# Designing a nanobody against a ribonuclease P protein

A glutamate projects from a helix of the target, offering a negative charge among nonpolar alanine and phenylalanine neighbors. That target is the ribonuclease P protein component of a Planctomycetota bacterium, and the binder is a nanobody. All structures here are computed, so every effect on binding is a prediction rather than a measurement.

Target sequence: MPRYPFRPDQRVRQPAEYEAVFARKHSAGDGVLLIFVDLRTTGPSRLGTSVGKRLGNSVIRHRWKRLLREAFRLAQHELPLALDIVVVPRATVIPTLTQISQSLRKLINKAHRKARAARPADPPPPAGGQTPPPP

Starting nanobody: EVQLVESGGGLVQAGGSLRLSCAASGFTLSDYFSYWYRQAPGKEREWVAAISTSGRTFYADSVKGRFTISRDNSKNTVYLQMNSLKPEDTAVYYCNVGWDFSLAEFFDYWGQGTQVTVSS

A model of the two together, with the target as the first chain:
Amino acid sequence: MPRYPFRPDQRVRQPAEYEAVFARKHSAGDGVLLIFVDLRTTGPSRLGTSVGKRLGNSVIRHRWKRLLREAFRLAQHELPLALDIVVVPRATVIPTLTQISQSLRKLINKAHRKARAARPADPPPPAGGQTPPPP
Amino acid sequence: EVQLVESGGGLVQAGGSLRLSCAASGFTLSDYFSYWYRQAPGKEREWVAAISTSGRTFYADSVKGRFTISRDNSKNTVYLQMNSLKPEDTAVYYCNVGWDFSLAEFFDYWGQGTQVTVSS
């Protein structure tokens, strides 16, 4: 019985939102995942997934998306607030939920530290583009 | 096989302009995000600008309104037009290409850098 639903407002949806996250390039990776984050002013952290065709057919890609959403849903109360998080699978064989969860938590925190270290003050609210981080 | 070659750096007076080029070979530049970074002596490497695969542009606050990133797909080249240069813009500027959005592939290619020196 899930205690932490994955709601529509917790999703990165629009192509422009994905682009903004990739443009900041606050990223961290391991053999399982590559994760990009961008800071939001307020609100829940949101999840976007970018599952490429080289990872497998549509069944494999759908399985990846389900596992990533499940890992996020279970961890969300432990994660920092106010992040846009884009997750890119790297493993060519689908790992267990436990492996994905361990990588997700570790890499989100690492990418978040990079994003905060680049910021001299709280960022302005996202407007779909021109937000400047320091390196 | 993959190469990124920056050019266009040099010495310029404060208030002047330079245009940096980053010519790519071995891959199609427009399939990836392109970035400019800079590193002043004794400082951390600093993100300056990015251009997405769709052509959207993004800038650090310190350069917004003064610098313009652009891409010429026919020349497989990304540019950084730098206007109203200040001494604090003095750095080695690096071209970086990463992330194939269409293939979910992990590229992280860096050029050798080009020196920009802004005298007061």

Numbering runs sequentially along each chain, without an antibody scheme. The glutamate, target Glu19, initially meets Ser52, Ser54 and Arg56 in CDR2, the nanobody's second binding loop. CDR3 covers the target's hydrophobic Phe22, Leu34 and Val88 and reaches its Lys25. Each variant makes swaps in the template, meaning the best binder so far.

1. The first variant combines p.Trp99Phe, p.Ala104Gln and p.Phe107Pro in CDR3. Trp99 rests on target Phe22, Leu34 and Val88, Ala104 grazes target Gly52 and Val88, and Phe107 has no steady partner. These swaps are predicted to leave the nanobody a far weaker binder. No reliable pose emerges. Proline restricts the backbone and may distort the loop, although its effect is not isolated.

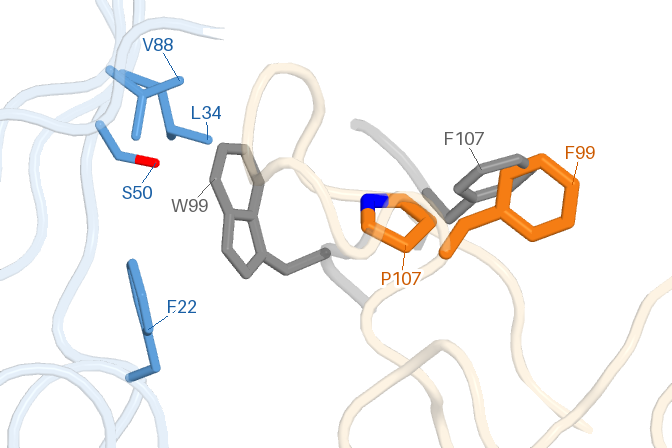
The p.Trp99Phe and p.Phe107Pro swaps, with old side chains gray, new ones orange, and target Phe22, Leu34, Ser50 and Val88 blue. Throughout, dashed lines are the polar contacts of just the one model drawn; the description keeps to bonds found in a majority of the models.

2. Here p.Trp99Phe and p.Ala104Gln join p.Asp100Asn. Trp99 covers the hydrophobic patch, Ala104 skims its edge, and Asp100 makes no lasting contact. Once this variant is adopted, the nanobody is predicted to bind more tightly, and all three swaps enter the template. In a shifted pose, Phe99 lies against target Leu34, Phe36 and Val88, Gln104 brushes the region around target Gly52, and Asn100 stays free. Binder Tyr109 also reaches target Pro133. The smaller ring may fit the patch better, and the shared swaps make proline the likelier cause of the first variant's result.

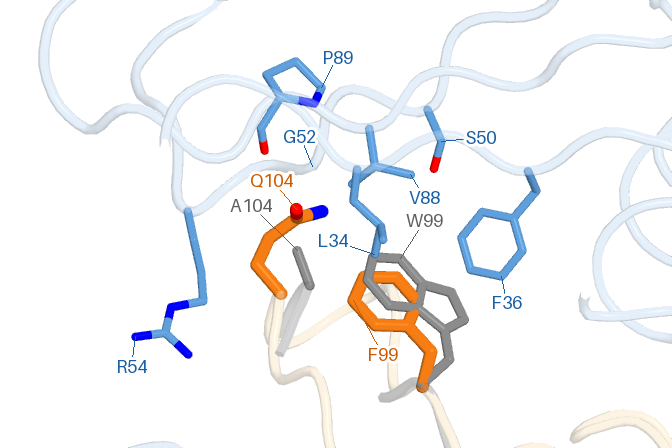
The p.Trp99Phe and p.Ala104Gln swaps beside target Leu34, Phe36, Gly52 and Val88.

3. The swaps are p.Phe33Leu, p.Ser54Asn and p.Arg56Gln. Phe33 of CDR1 covers target Glu19, Phe22 and Ala23. Ser54 hydrogen-bonds to that glutamate, while Arg56 forms a salt bridge with it and bonds to the backbone of target Ala16. The mutant is expected to bind far less avidly than the template. Its position is uncertain, but losing a broad ring and a complementary charge plausibly loosens the hold on the helix.

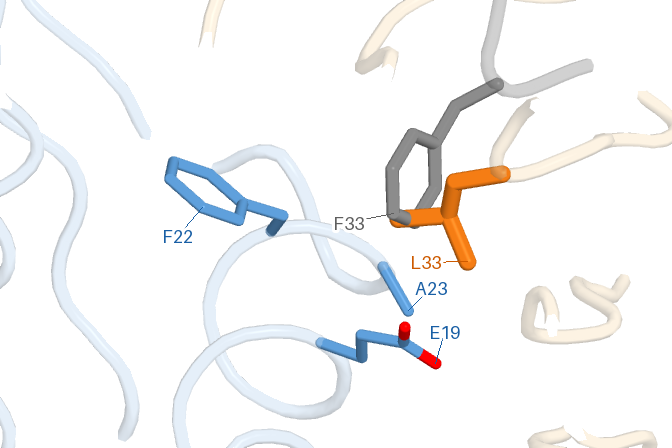
The p.Phe33Leu swap with target Glu19, Phe22 and Ala23.

4. CDR2 receives p.Ser52Leu, p.Ser54Arg and p.Phe58Trp. Both serines hydrogen-bond to target Glu19, and Phe58 lies across target Glu19, Ala20 and Ala23. This variant's predicted binding is far weaker than the template's. With no dependable pose, the cause can only be inferred: leucine cannot replace a hydroxyl's hydrogen bond, and three larger side chains may crowd the helix.

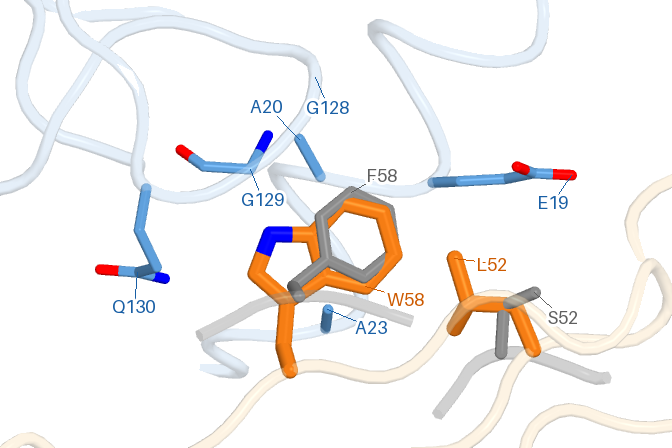
The p.Phe58Trp and p.Ser52Leu swaps near target Glu19, Ala20 and Ala23.

5. CDR3 takes p.Phe101Leu, p.Asp108Ile and p.Tyr109Met. Phe101 touches target Phe22 and Phe36, Asp108 forms a salt bridge with target Lys25, and Tyr109 rests on target Pro132 and Pro133. Swapping in this set is predicted to leave a much weaker binder. Leu101 keeps only target Phe22, Ile108 trades the salt bridge for contact with target Pro124, and Met109 has no steady partner. Added packing by binder Ser52 and Gln104 apparently cannot make up for the lost rings and charge.

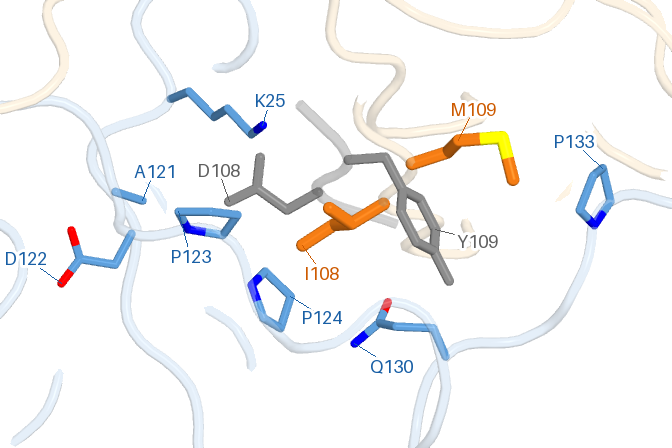
The p.Asp108Ile and p.Tyr109Met swaps with target Lys25, Pro124 and Pro133.

6. This variant carries p.Tyr35Lys, p.Leu103Glu and p.Asp108Ile. Tyr35 hydrogen-bonds to the backbone of target Phe22 and leans on target Ala23 and Lys25. The backbone of Leu103 bonds to target Arg54, and Asp108 pairs with target Lys25. Once these swaps are made, modelled binding is far looser, and the nanobody cannot be placed with confidence. Adding a positive charge near the target's lysine while removing a negative one could turn attraction into repulsion.

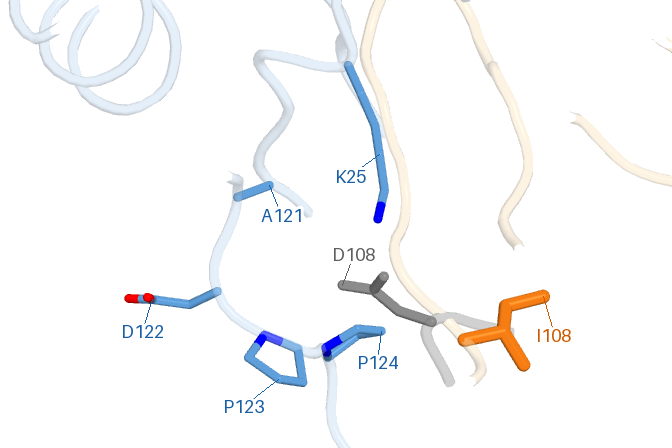
The p.Asp108Ile swap with target Lys25 and Ala121 through Pro124.

7. The swaps p.Phe33Ile, p.Tyr35Arg and p.Asn96Trp replace two rings that sit against target Phe22 and Ala23, plus a CDR3 amide that hydrogen-bonds to target Lys25. The mutant is expected to bind much less avidly than the template. No trustworthy arrangement is found. Arginine may repel the lysine, and tryptophan may be too bulky for the asparagine's place.

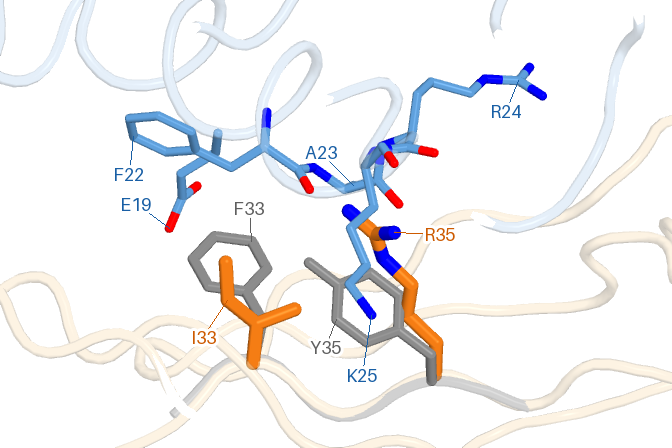
The p.Tyr35Arg and p.Phe33Ile swaps beside target Glu19, Phe22, Ala23 and Lys25.

8. Next come p.Tyr35Ile, p.Phe58Arg and p.Asp108Val. Tyr35 and Phe58 both touch target Ala23, while Asp108 balances the charge of target Lys25. Binding of this variant is computed to be far weaker than that of the template. Its contacts remain unresolved. Flat rings probably cover the helix's small alanines better than these replacements do, and valine cannot form a salt bridge.

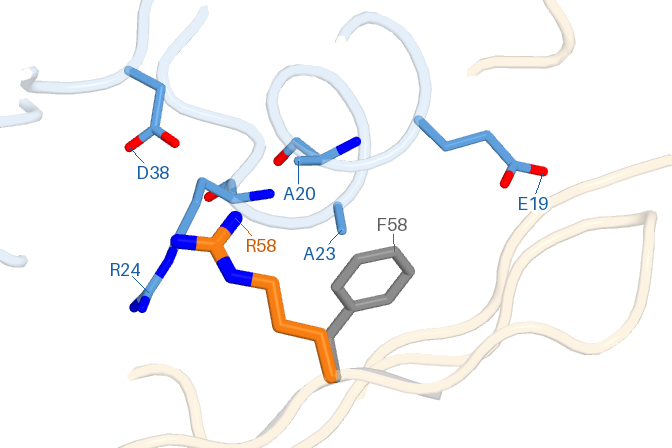
The p.Phe58Arg swap near target Glu19, Ala20, Ala23 and Arg24.

9. This set is p.Tyr59Pro, p.Phe101Tyr and p.Asp108Tyr. Tyr59 in CDR2 has no regular partner, Phe101 meets target Phe22 and Phe36, and Asp108 pairs with target Lys25. Swapping in these residues is expected to leave a far weaker binder. No clear pose results. The missing charge is one possible cause, and proline could also disturb the strand that carries binder Phe58.

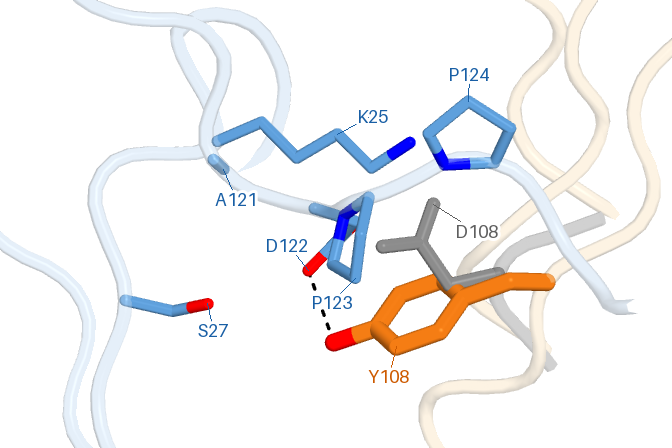
The p.Asp108Tyr swap with target Lys25, Ser27 and Ala121 through Pro124.

10. The swaps p.Phe58Tyr and p.Phe101Tyr add hydroxyls, while p.Asn100Asp restores a starting residue. Phe58 lies on the target helix, Phe101 touches target Phe22 and Phe36, and Asn100 has no steady contact. With these changes, the nanobody is predicted to bind far more loosely. Tyr58 gains a hydrogen bond to target Glu19, but Tyr101 loses target Phe36, and Asp100 stays free. The pose shifts, parting binder Arg56 from target Ala16 and binder Tyr109 from target Pro133. The new bond and some added CDR3 packing seem too little to offset those losses.

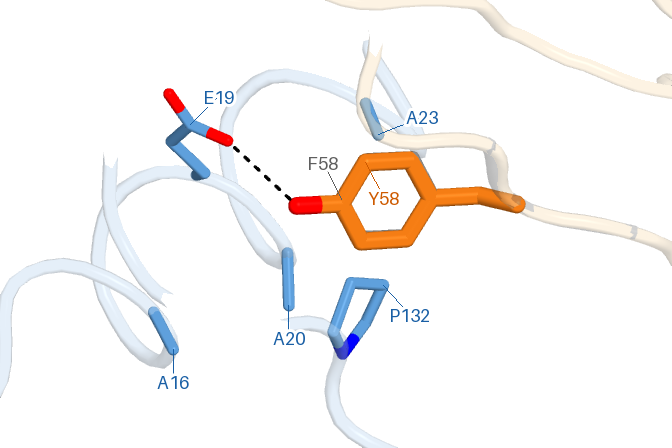
The p.Phe58Tyr swap beside target Ala16, Glu19, Ala20 and Ala23.

11. Here the swaps are p.Ser52Tyr, p.Phe101Ile and p.Leu103Ile. Ser52 bonds to target Glu19, Phe101 contacts target Phe22 and Phe36, and Leu103 reaches target Arg54 through its backbone. By prediction, the mutant should bind far less avidly than the template. It finds no convincing placement. Tyrosine may overfill the serine's space, and isoleucines, which branch close to the backbone, may reshape CDR3.

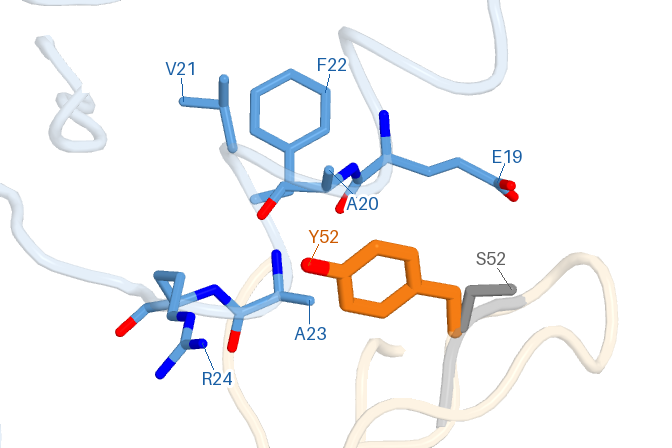
The p.Ser52Tyr swap with target Glu19 through Arg24.

12. This variant brings together p.Phe58Val, p.Asn96Tyr and p.Leu103Tyr. Phe58 covers target Glu19, Ala20 and Ala23, Asn96 bonds to target Lys25, and Leu103's backbone bonds to target Arg54. Its predicted binding falls far below the template's. The pose is undetermined, but valine probably covers too little of the helix, while Tyr96 may crowd the target's lysine.

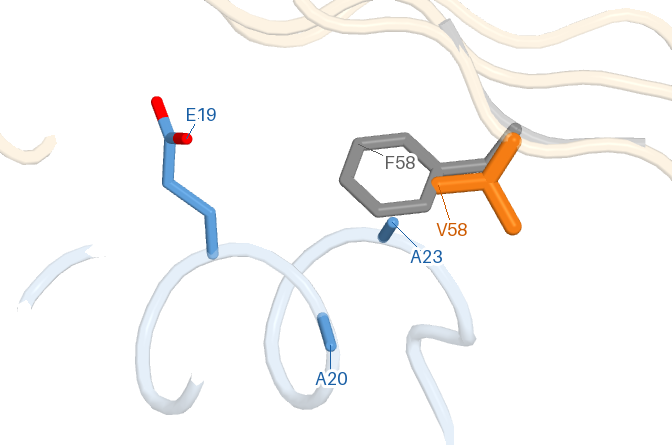
The p.Phe58Val swap near target Glu19, Ala20 and Ala23.

13. CDR3 receives p.Phe99Arg, p.Leu103Gln and p.Asp108Glu. Phe99 sits on target Leu34, Phe36 and Val88, while Leu103 and Asp108 engage target Arg54 and Lys25, respectively. These swaps are predicted to leave the nanobody a weaker binder. Glu108 preserves the salt bridge in a shifted pose, but Arg99 only grazes target Leu34, Gln103 loses the backbone bond, and binder Tyr109 leaves target Pro133. A charged side chain is probably a poor match for the hydrophobic patch.

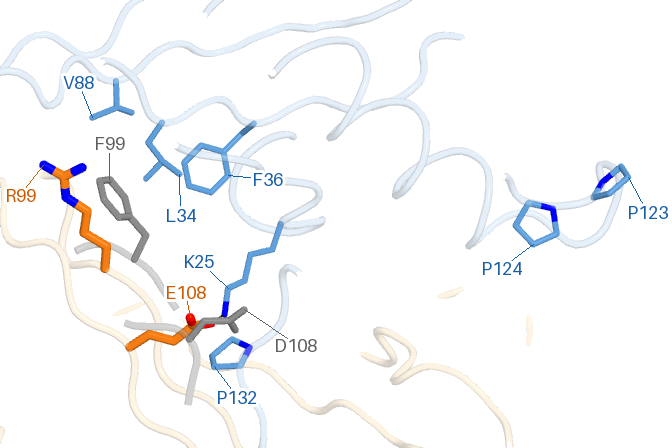
The p.Asp108Glu and p.Phe99Arg swaps with target Lys25, Leu34, Phe36 and Val88.

14. The swaps are p.Ser52Asn, p.Phe101Tyr and p.Glu105Lys. Ser52 bonds to target Glu19, Phe101 rests on target Phe22 and Phe36, and Glu105 lightly touches target Arg54. Once they are introduced, the nanobody is expected to bind much more loosely. No reliable pose is available to explain why. Lys105 might repel the target's arginine, and Tyr101, as in earlier variants, brings a polar group to a nonpolar contact.

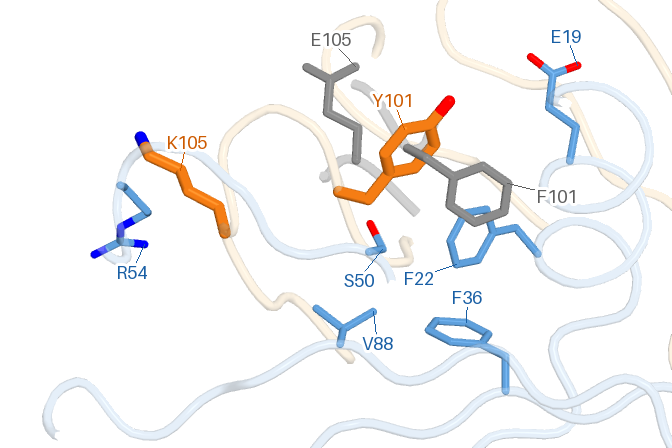
The p.Phe101Tyr and p.Glu105Lys swaps beside target Phe22, Phe36 and Arg54.

15. This variant combines p.Phe33Ile, p.Leu103Ile and p.Gln104Val. Phe33 spans target Glu19, Phe22 and Ala23, Leu103's backbone bonds to target Arg54, and Gln104 skims the surface around target Gly52. The mutant is expected to bind less avidly than the template. Val104 settles against target Ser50 and Gly52, but Ile33 keeps only target Phe22 and Ile103 disengages. As the pose shifts, binder Phe101 gains target Tyr18, while binder Ser52 and Phe58 lose target Glu19. The losses around the glutamate plausibly outweigh the new packing.

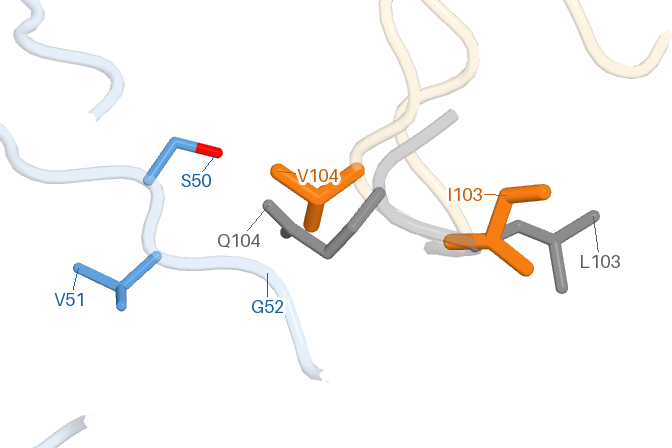
The p.Gln104Val and p.Leu103Ile swaps with target Ser50, Val51 and Gly52.

16. CDR3 takes p.Phe99Asn, p.Asp108Asn and p.Tyr109Ile. Phe99 occupies the hydrophobic patch, Asp108 pairs with target Lys25, and Tyr109 lies on target Pro132 and Pro133. This variant's computed binding is weaker than the template's. Asn99 scarcely reaches target Lys25 and Phe36, Asn108 holds the lysine by a hydrogen bond alone, and Ile109 moves to target Gln130. Reduced aromatic packing and the lost charge pair probably cost more than new contacts from binder Gln104 and Phe106 return.

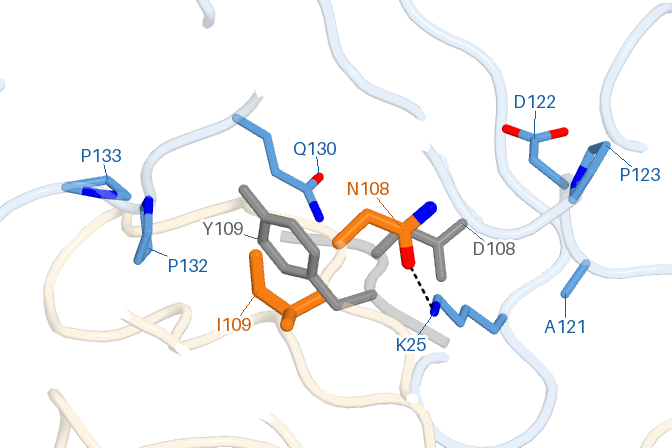
The p.Asp108Asn and p.Tyr109Ile swaps near target Lys25, Gln130, Pro132 and Pro133.

17. The swaps p.Leu29Ile, p.Thr53Gly and p.Ser102Arg fall in CDR1, CDR2 and CDR3, respectively, at positions with no steady target contact. Swapping them in is predicted to leave the nanobody a stronger binder, and all three are kept. The new residues make no steady contact either, but the pose shifts. Binder Tyr37, Ser52 and Glu105 gain packing against target Lys25, Glu19 and Arg54, respectively, while binder Ala50, Arg56 and Phe99 lose it against target Ala23, Ala16 and Leu34. The contacts offer no direct explanation, though altered loop shape could account for the gain.

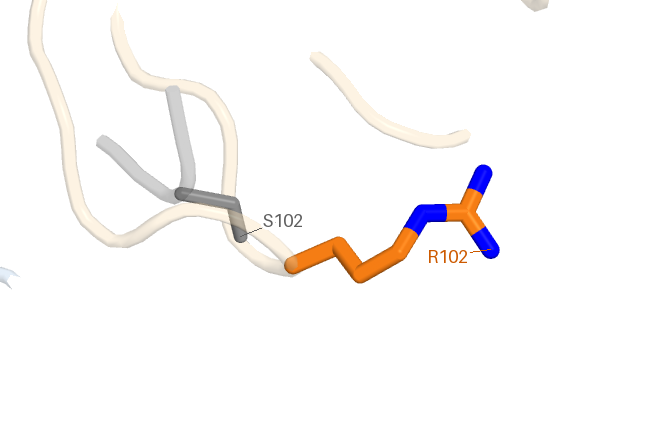
The p.Ser102Arg swap, with no target residue near enough to be drawn.

The best design overall is variant 17, which carries p.Leu29Ile, p.Thr53Gly, p.Trp99Phe, p.Asp100Asn, p.Ser102Arg and p.Ala104Gln. Its predicted binding is far stronger than that of the starting nanobody, and its interface is modelled with confidence.

Final nanobody: EVQLVESGGGLVQAGGSLRLSCAASGFTISDYFSYWYRQAPGKEREWVAAISGSGRTFYADSVKGRFTISRDNSKNTVYLQMNSLKPEDTAVYYCNVGFNFRLQEFFDYWGQGTQVTVSS

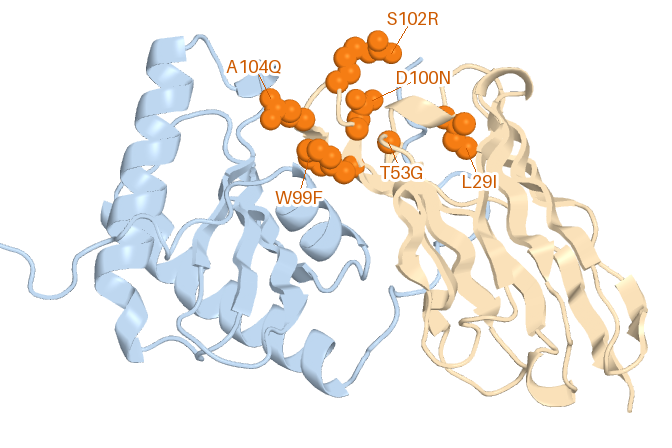
The whole final complex, with the target pale blue, the binder pale orange and side chains that differ from the start as orange spheres.

The predictions favor aromatic cover for the target helix, supplied by binder Phe33, Tyr35, Trp47 and Phe58, with small hydrogen-bond donors at binder positions 52 and 54 facing target Glu19. Around target Lys25, they favor the compact amide of binder Asn96 and a negative charge at binder position 108. Likewise, binder Glu105 forms a salt bridge with target Arg54 in the final model.

Hydrophobic rings appear to suit the neighboring patch, where binder Phe99 ends up against target Phe22 and Ser50, and binder Phe106 against target Lys25, Leu34 and Phe36. Binder Phe27, Tyr32, Phe107, Tyr109 and Trp110 meet the target's proline-rich tail, although such a tail may well be flexible.

Because the swaps come in groups, these preferences remain inferences. The predictions argue against shrinking the rings on the helix, enlarging the serines beside the glutamate, making binder positions 99 or 101 more polar, removing the charge at 108, or placing proline at 59 or 107. They favor keeping the rings and polar partners in place while varying the loop residues around them.